# Supplementary Note: Mutations in a 92-residue minibinder against a nicotinate-nucleotide adenylyltransferase

The surface covered by the binder is a strand-rich face of the target, with a greasy centre and a strongly basic surround. Phe109 and Phe122 lie at its centre, Pro98, Val96, Thr111 and Leu119 extend it to one side, and Tyr167, Val168 and Ile178 line another part. Around them stand the lysines Lys100, Lys107, Lys120, Lys124, Lys126, Lys149 and Lys176, with a few acidic residues, among them Glu102, Glu153 and Glu160. The target is annotated as a nicotinate-nucleotide adenylyltransferase from an unclassified Mangrovimonas, and the sequence may be only one domain of it.

Target sequence: MLRIIIKINHSIKKRTIMKKIIIGLMFIGLASQTYGQFDVGLHGIHLAPVEIKTINLNYAKKVIDRNAAIGIINLQKEVANFNLIASELYDEESKVFPLKFEYRHGKIFATFNQDGIILKSFEKFKDIALPSVVLNTVKKLYPNWSLRKTSYEVSYQLEEDVERIYYVQIVKDKQKKIISLDTSGREL

Starting binder sequence: SLSYALSDEADDAVFDALEDAVAADPSLVDYRFVIKVEDENGNLIILSETGKEFSPAGPAEFDGTEKKVTIPLKDDDGNPAKLTITFEKADD

In the starting model, the binder's N-terminal loop (Ser1 to Leu6) runs beside target residues 122–126, 149–153 and 167. Its first helix sets Asp8, Asp11, Asp12 and Asp16 among the target's lysines, while Phe15 and Leu18 meet the aromatic centre. Val29, in the second helix, covers target Val96, Thr111 and Leu119, and Phe33, on a strand, rests against target Phe122.

All structures and binding outcomes here are computed, not measured. Each design is compared with the current lead, the best-ranked design up to that point.

## 1. Glu19Pro

Glu19Pro, in the first helix, ranks far better than the starting design and becomes the current lead. Glu19 lies against target Pro98 and Phe109, and Pro19 touches the same pair. The contact list therefore explains little. One inference is that a small, uncharged side chain suits these nonpolar neighbours better than a carboxylate does.

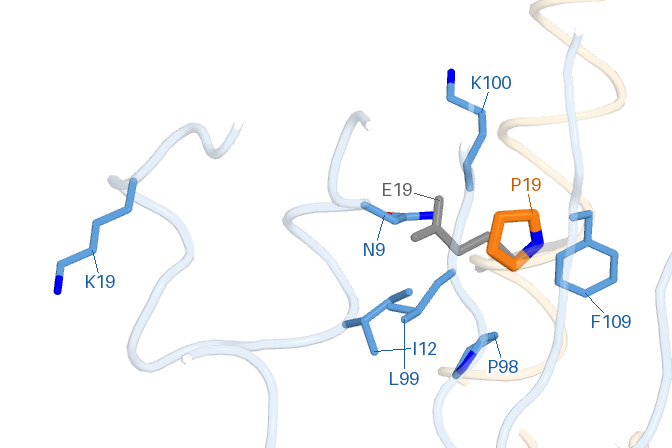
Glu19Pro in close-up, with the old side chain in gray, the new one in orange and target residues, including Pro98 and Phe109, in blue. Each close-up shows one of several predicted models, with close polar atoms joined by dashes; the text follows the consensus of the predictions, so the two can differ.

## 2. Pro19Trp + Ser48Phe

Pro19Trp + Ser48Phe, a helix mutation joined to a loop mutation, ranks far worse, and the current lead stays. Before the change, binder Pro19 touches target Pro98 and Phe109, and Ser48 sits against target Ile178. The model of the double mutant places neither new side chain reliably, so there are no new contacts to interpret. Both replacements are large aromatics, and bulk may be the problem, but the pair cannot show which one matters.

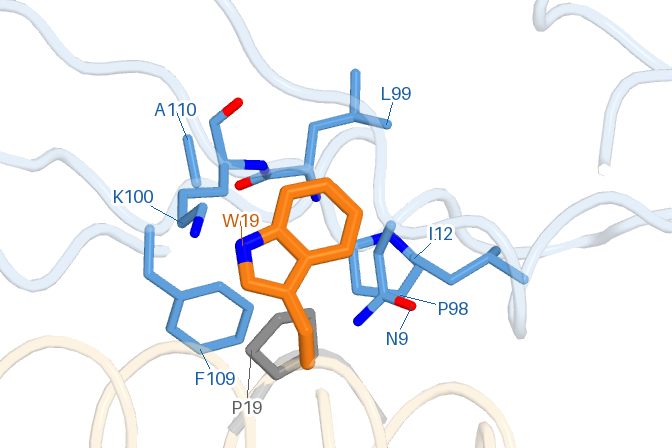
Pro19Trp, with the variant laid onto the earlier design's pose, near target Pro98, Lys100 and Phe109.

## 3. Asp11Gln

With Asp11Gln in the first helix, the design is a far poorer predicted binder and is not carried forward. Asp11 forms salt bridges with target Lys124 and Lys126 and also lies against Lys124. Glutamine is similar in shape but carries no charge, and the model no longer settles on a dependable placement. The likely reason is the loss of negative charge between two lysines.

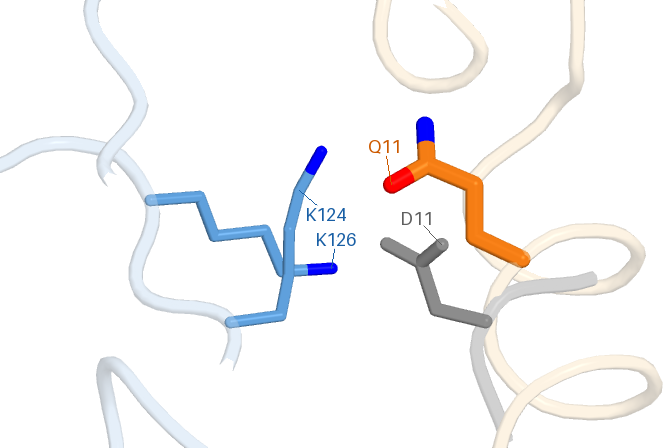
Asp11Gln beside target Lys124 and Lys126.

## 4. Phe33His

Phe33His, on the binder's first strand, ranks far worse than the current lead, which is kept. Phe33 rests on target Phe122, whereas His33 holds no steady contact with the target. The whole binder also shifts, and Leu2 gives up its contacts with target Phe122 and Lys124 and its backbone hydrogen bond to Glu153. Histidine is smaller and more polar than phenylalanine, which probably makes it a weaker partner for an aromatic ring.

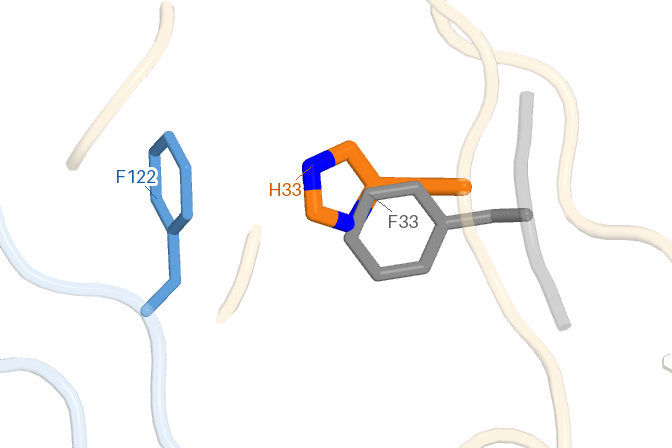
Phe33His beside target Phe122.

## 5. Tyr4Leu + Ala5Asp + Val34Thr

Tyr4Leu + Ala5Asp + Val34Thr is a better predicted binder than the current lead and replaces it. Tyr4, in the N-terminal loop, touches target Lys126, Lys149 and Thr150 and hydrogen-bonds to Asp127. Leu4 gives up Lys126 and Asp127 but reaches across Lys149, Thr150, Ser151, Tyr167, Val168, Gln169 and Ile178. Asp5 only grazes target Ile178, and residue 34 has no steady target contact before or after. Binder Ser3 gains a hydrogen bond to target Ser151, while Leu2 loses its backbone bond to Glu153. Leu4's broader nonpolar contact is a plausible source of the gain, though the three mutations are not separated.

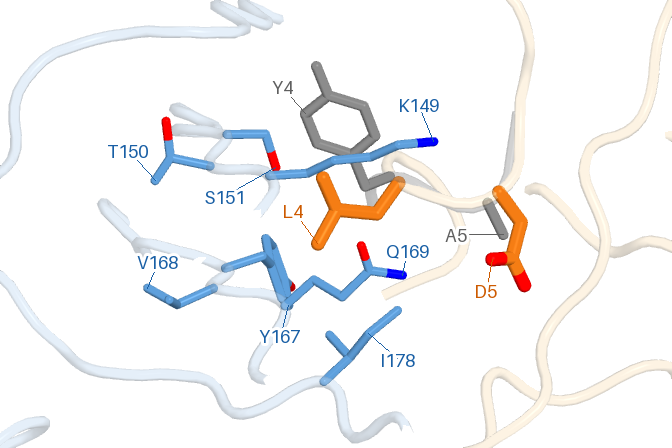
Tyr4Leu and Ala5Asp near target Lys149, Ser151, Tyr167, Val168 and Ile178.

## 6. Ser3Asp + Phe15Tyr + Val22Thr

Ser3Asp + Phe15Tyr + Val22Thr ranks far worse, leaving the current lead in place. In the N-terminal loop, Ser3 makes hydrogen bonds to target Ser151 and Glu153; Asp3 loses both and keeps only its backbone bond to Lys124. In the first helix, Tyr15 still meets target Lys107, Phe122, Glu123 and Lys124 but no longer Ile108 or Phe109. Thr22 remains against target Pro98, as Val22 was, and Leu2 regains its backbone bond to Glu153. Repulsion between Asp3 and target Glu153 may contribute, but the mutations were made together and their effects cannot be divided.

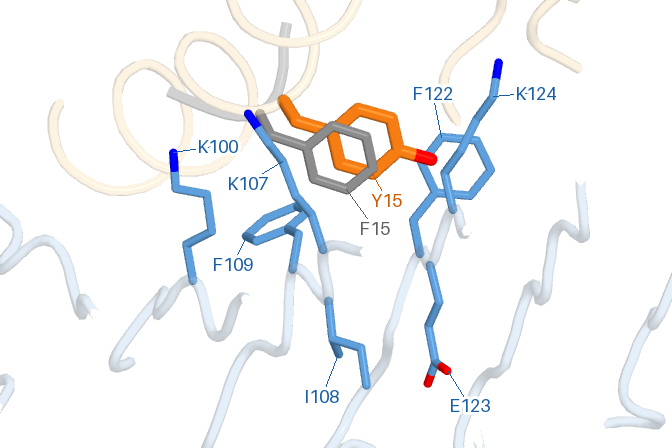
Phe15Tyr near target Lys107, Ile108, Phe109, Phe122 and Lys124.

## 7. Leu4Phe + Phe15Ile

The double mutant Leu4Phe + Phe15Ile is a far poorer predicted binder, so the current lead is unchanged. Phe4 keeps most of Leu4's contacts, missing only target Thr150. Ile15 keeps target Lys107 and Phe122 but loses Ile108, Phe109, Glu123 and Lys124. Binder Asp16 gains a salt bridge with target Lys107, and Asp11 now touches Lys126. Against that, Ser1 leaves Tyr167, Ser3 loses its bond to Ser151, and Leu6 loses its backbone bond to Lys126. Isoleucine's smaller, non-aromatic side chain may cover the aromatic centre poorly, although Phe4 could share the blame.

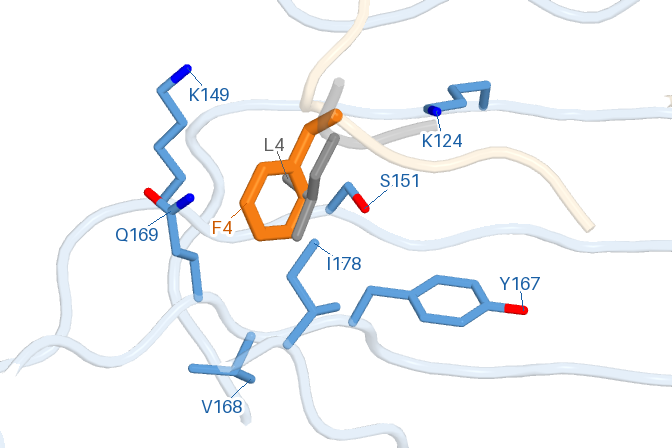
Leu4Phe near target Lys149, Ser151, Tyr167, Val168 and Ile178.

## 8. Asp11Tyr + Leu28Tyr

Asp11Tyr + Leu28Tyr ranks far worse than the current lead and is set aside. Asp11 pairs with target Lys124 and Lys126 from the first helix; Leu28, in the second, only brushes target Lys120. Neither tyrosine is placed reliably by the model. Losing the charge at position 11 is a reasonable explanation, in keeping with Asp11Gln, but Leu28Tyr cannot be excluded.

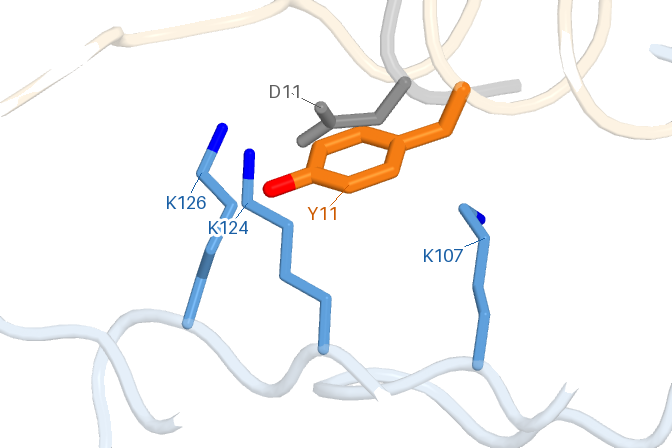
Asp11Tyr, with the variant laid onto the earlier design's pose, near target Lys107, Lys124 and Lys126.

## 9. Ser48Asn

Ser48Asn, a loop mutation, ranks level with the current lead, which stays as it is. Ser48 makes only marginal contact with target Lys176, while Asn48 rests against target Ile178. Binder Leu2 regains its backbone bond to target Glu153, but Ser3 loses its hydrogen bond to Ser151. These small gains and losses may simply offset each other.

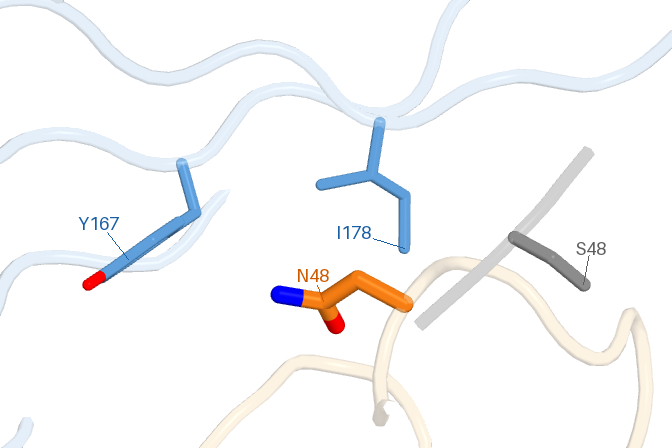
Ser48Asn near target Tyr167 and Ile178, with the old binder laid onto the new pose.

## 10. Leu18Val

Leu18Val, in the first helix, makes a far poorer predicted binder, and the current lead holds. Valine still touches target Phe109, as leucine does. The losses lie elsewhere: the backbone bonds from Ser3 to target Lys124 and from Leu6 to target Lys126 disappear, and Asp11 no longer lies against Lys124. Valine is the smaller side chain and may fill the space beside Phe109 less well.

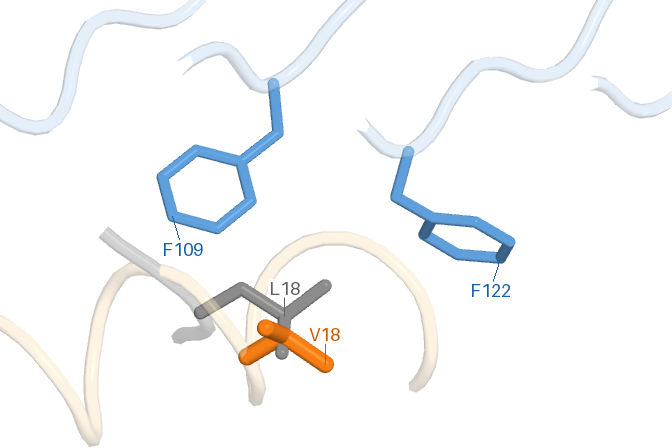
Leu18Val near target Phe109 and Phe122.

## 11. Leu6Asp

Leu6Asp, at the end of the N-terminal loop, ranks far worse and is not adopted. Leu6 contributes a backbone hydrogen bond to target Lys126. Asp6 loses it but forms a salt bridge with target Lys149, and Val22 gains contact with Phe109. Meanwhile Ser3 loses its bonds to target Lys124 and Ser151, and Leu4 loses Tyr167. The new charge pair apparently does not repay the disturbance to the rest of the loop.

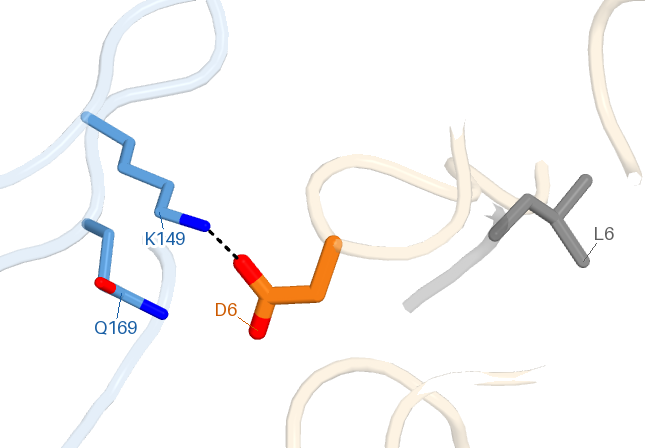
Leu6Asp near target Lys149 and Gln169, with the old binder laid onto the new pose.

## 12. Phe33Asp

Phe33Asp, on the first strand, is a far poorer predicted binder than the current lead, which remains. The contact between Phe33 and target Phe122 vanishes, and Asp33 finds no steady partner. The binder shifts, and Ser3 and Leu6 lose their hydrogen bonds to target Lys124, Ser151 and Lys126. A charged side chain is a poor substitute for an aromatic one against Phe122, which probably accounts for much of the result.

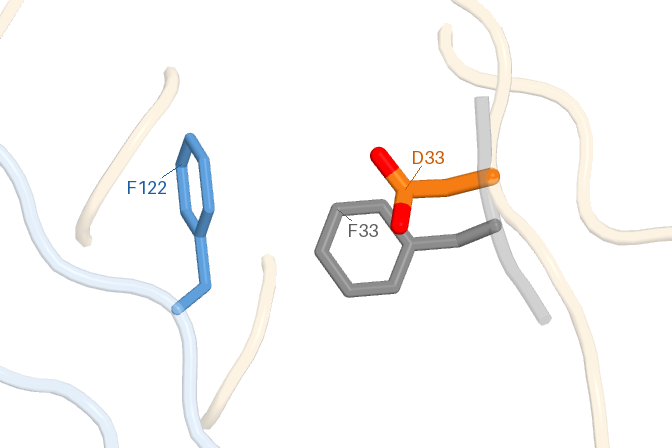
Phe33Asp beside target Phe122.

## 13. Ser3Leu + Tyr31Trp + Glu53Gln

Ser3Leu + Tyr31Trp + Glu53Gln ranks worse than the current lead, which is retained. Leu3 gains contact with target Phe122 and Lys124 and keeps its backbone bond to Lys124, but gives up Ser3's hydrogen bonds to Ser151 and Glu153. Trp31 preserves the backbone bond to target Lys120. Gln53 only skims target Lys149, where Glu53 had a salt bridge. Nearby, Val29's backbone bond moves from target Lys120 to Thr111, Phe33 gains Phe109, and Leu4 loses Tyr167. Leucine cannot replace serine's polar side-chain bonds, a possible cause that the other mutations leave unproven.

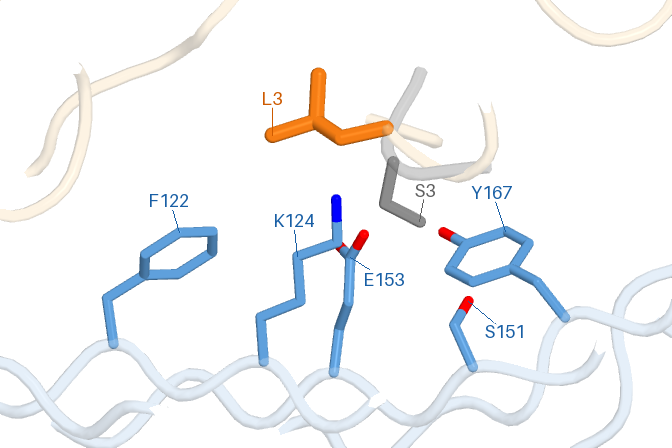
Ser3Leu near target Phe122, Lys124, Ser151, Glu153 and Tyr167.

## 14. Ile46Pro + Leu47Ala

Ile46Pro + Leu47Ala, two neighbouring loop mutations, is a better predicted binder and becomes the current lead. Residue 46 has no steady contact with the target in either version. Leu47 just reaches target Ile178, and Ala47 does not. The interface contacts therefore do not explain the improvement, nor can it be assigned to either mutation.

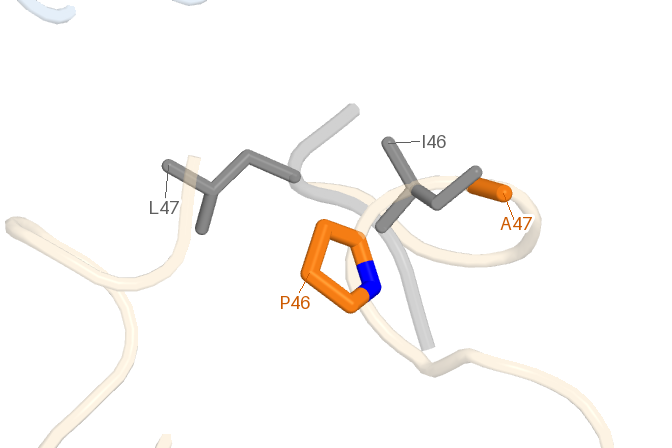
Ile46Pro and Leu47Ala, with the old binder laid onto the new pose and no target residue close enough to be drawn.

## 15. Val29Ile

Val29Ile, in the second helix, leaves the predicted ranking essentially unchanged, and the current lead is kept. Ile29 retains Val29's contacts with target Val96, Thr111 and Leu119 and its backbone bond to Lys120, adding contact with the Lys120 side chain. Both residues are nonpolar and branched, so the similar result is unsurprising.

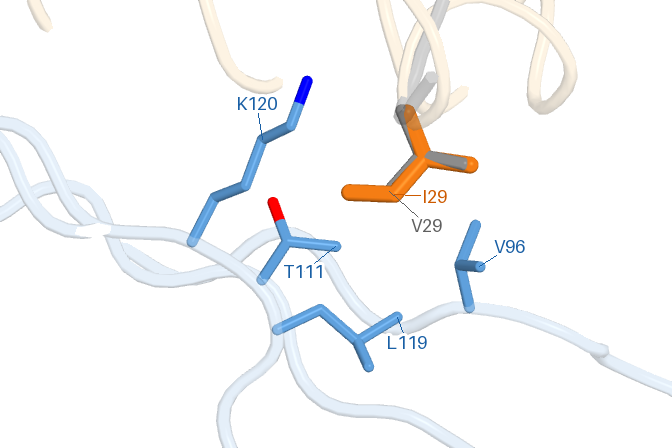
Val29Ile near target Val96, Thr111, Leu119 and Lys120.

## 16. Leu18Trp + Glu53Gln

Leu18Trp + Glu53Gln ranks far worse, and the current lead stands. Trp18 keeps target Phe109 and adds Lys120, while residue 53 only skims target Lys149 before and after. The binder shifts. Ser1 gains a hydrogen bond to target Tyr167, Ser3 touches Ile178, and Asp5 forms a salt bridge with Lys149, but Ser3 loses its bonds to Lys124, Ser151 and Glu153. Tryptophan's extra bulk may force the shift, though the paired mutation leaves some doubt.

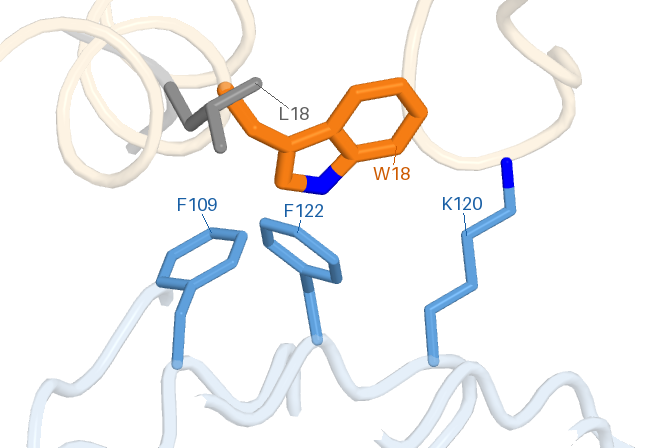
Leu18Trp near target Phe109, Lys120 and Phe122.

## 17. Leu2Val + Asp11Phe + Val29Ala

Leu2Val + Asp11Phe + Val29Ala is a far poorer predicted binder and does not displace the current lead. Leu2's slight contact with target Lys124 disappears. Phe11 touches target Lys124 and Lys126 but cannot form Asp11's salt bridges. Ala29 keeps target Val96 but loses Thr111, Leu119 and the backbone bond to Lys120. Ser3 also loses its bonds to target Lys124 and Ser151, and Leu4 loses Thr150. The missing charge at position 11 is a likely contributor, not an isolated cause.

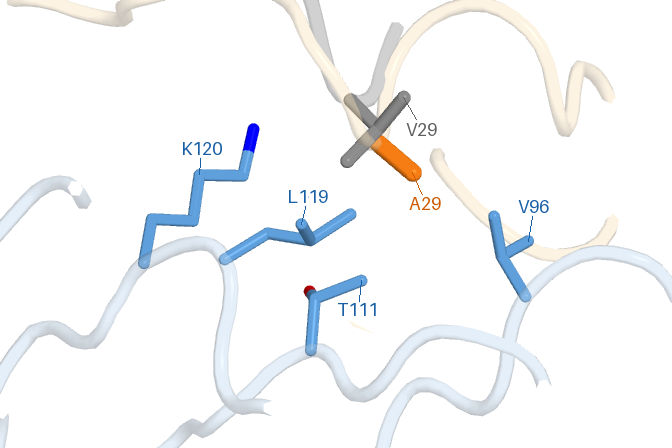
Val29Ala near target Val96, Thr111, Leu119 and Lys120.

## The overall best design

The design carrying Glu19Pro, Tyr4Leu + Ala5Asp + Val34Thr and Ile46Pro + Leu47Ala finishes as the overall best, and ranks far better than the starting binder.

Final binder sequence: SLSLDLSDEADDAVFDALPDAVAADPSLVDYRFTIKVEDENGNLIPASETGKEFSPAGPAEFDGTEKKVTIPLKDDDGNPAKLTITFEKADD

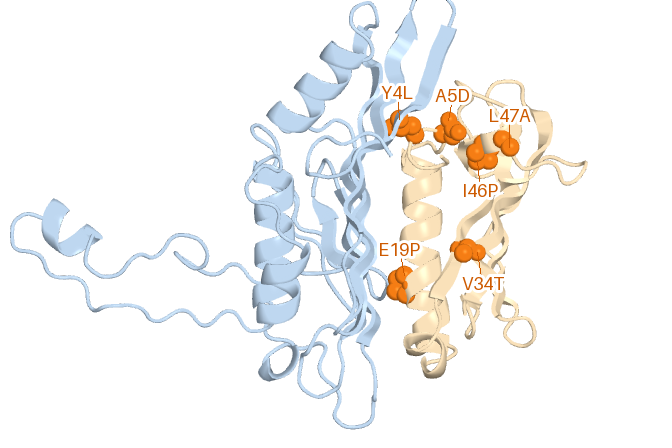
The whole final complex, with the target in pale blue, the binder in pale orange and the side chains that differ from the start as orange spheres.

## What this target wants from a binder

The predictions favor nonpolar side chains over the target's aromatic centre, acids facing its lysines, and a well-seated N-terminal loop.

Position 33 calls for an aromatic side chain against target Phe122: histidine and aspartate, each tried alone, both rank far worse. Position 18 favors leucine beside Phe109; valine alone is far worse, and tryptophan fares no better in a paired design. Phenylalanine is the safest choice at position 15, though its replacements were tried only in combinations.

Position 11 favors a negative charge between target Lys124 and Lys126. Glutamine alone ranks far worse, and the designs with tyrosine or phenylalanine agree. Asp8, Asp12 and Asp16 also pair with target lysines, but were never mutated. Acid is not welcome everywhere, however: Leu6Asp gains a salt bridge and still ranks far worse.

In the loop, leucine at position 4 is favored for its broad contact around target Tyr167 and Ile178, and serine at position 3 for its polar bonds to Ser151 and Glu153. Evidence for both comes from combined mutations. At position 29, valine and isoleucine rank alike, while alanine appears only in a poorer combination.

Proline at position 19 is clearly favored over glutamate, and the design bearing tryptophan there ranks far worse. Position 48 tolerates serine or asparagine. The gain from Ile46Pro + Leu47Ala is a reminder that residues without steady target contact can still matter to the prediction, for reasons the contacts do not reveal.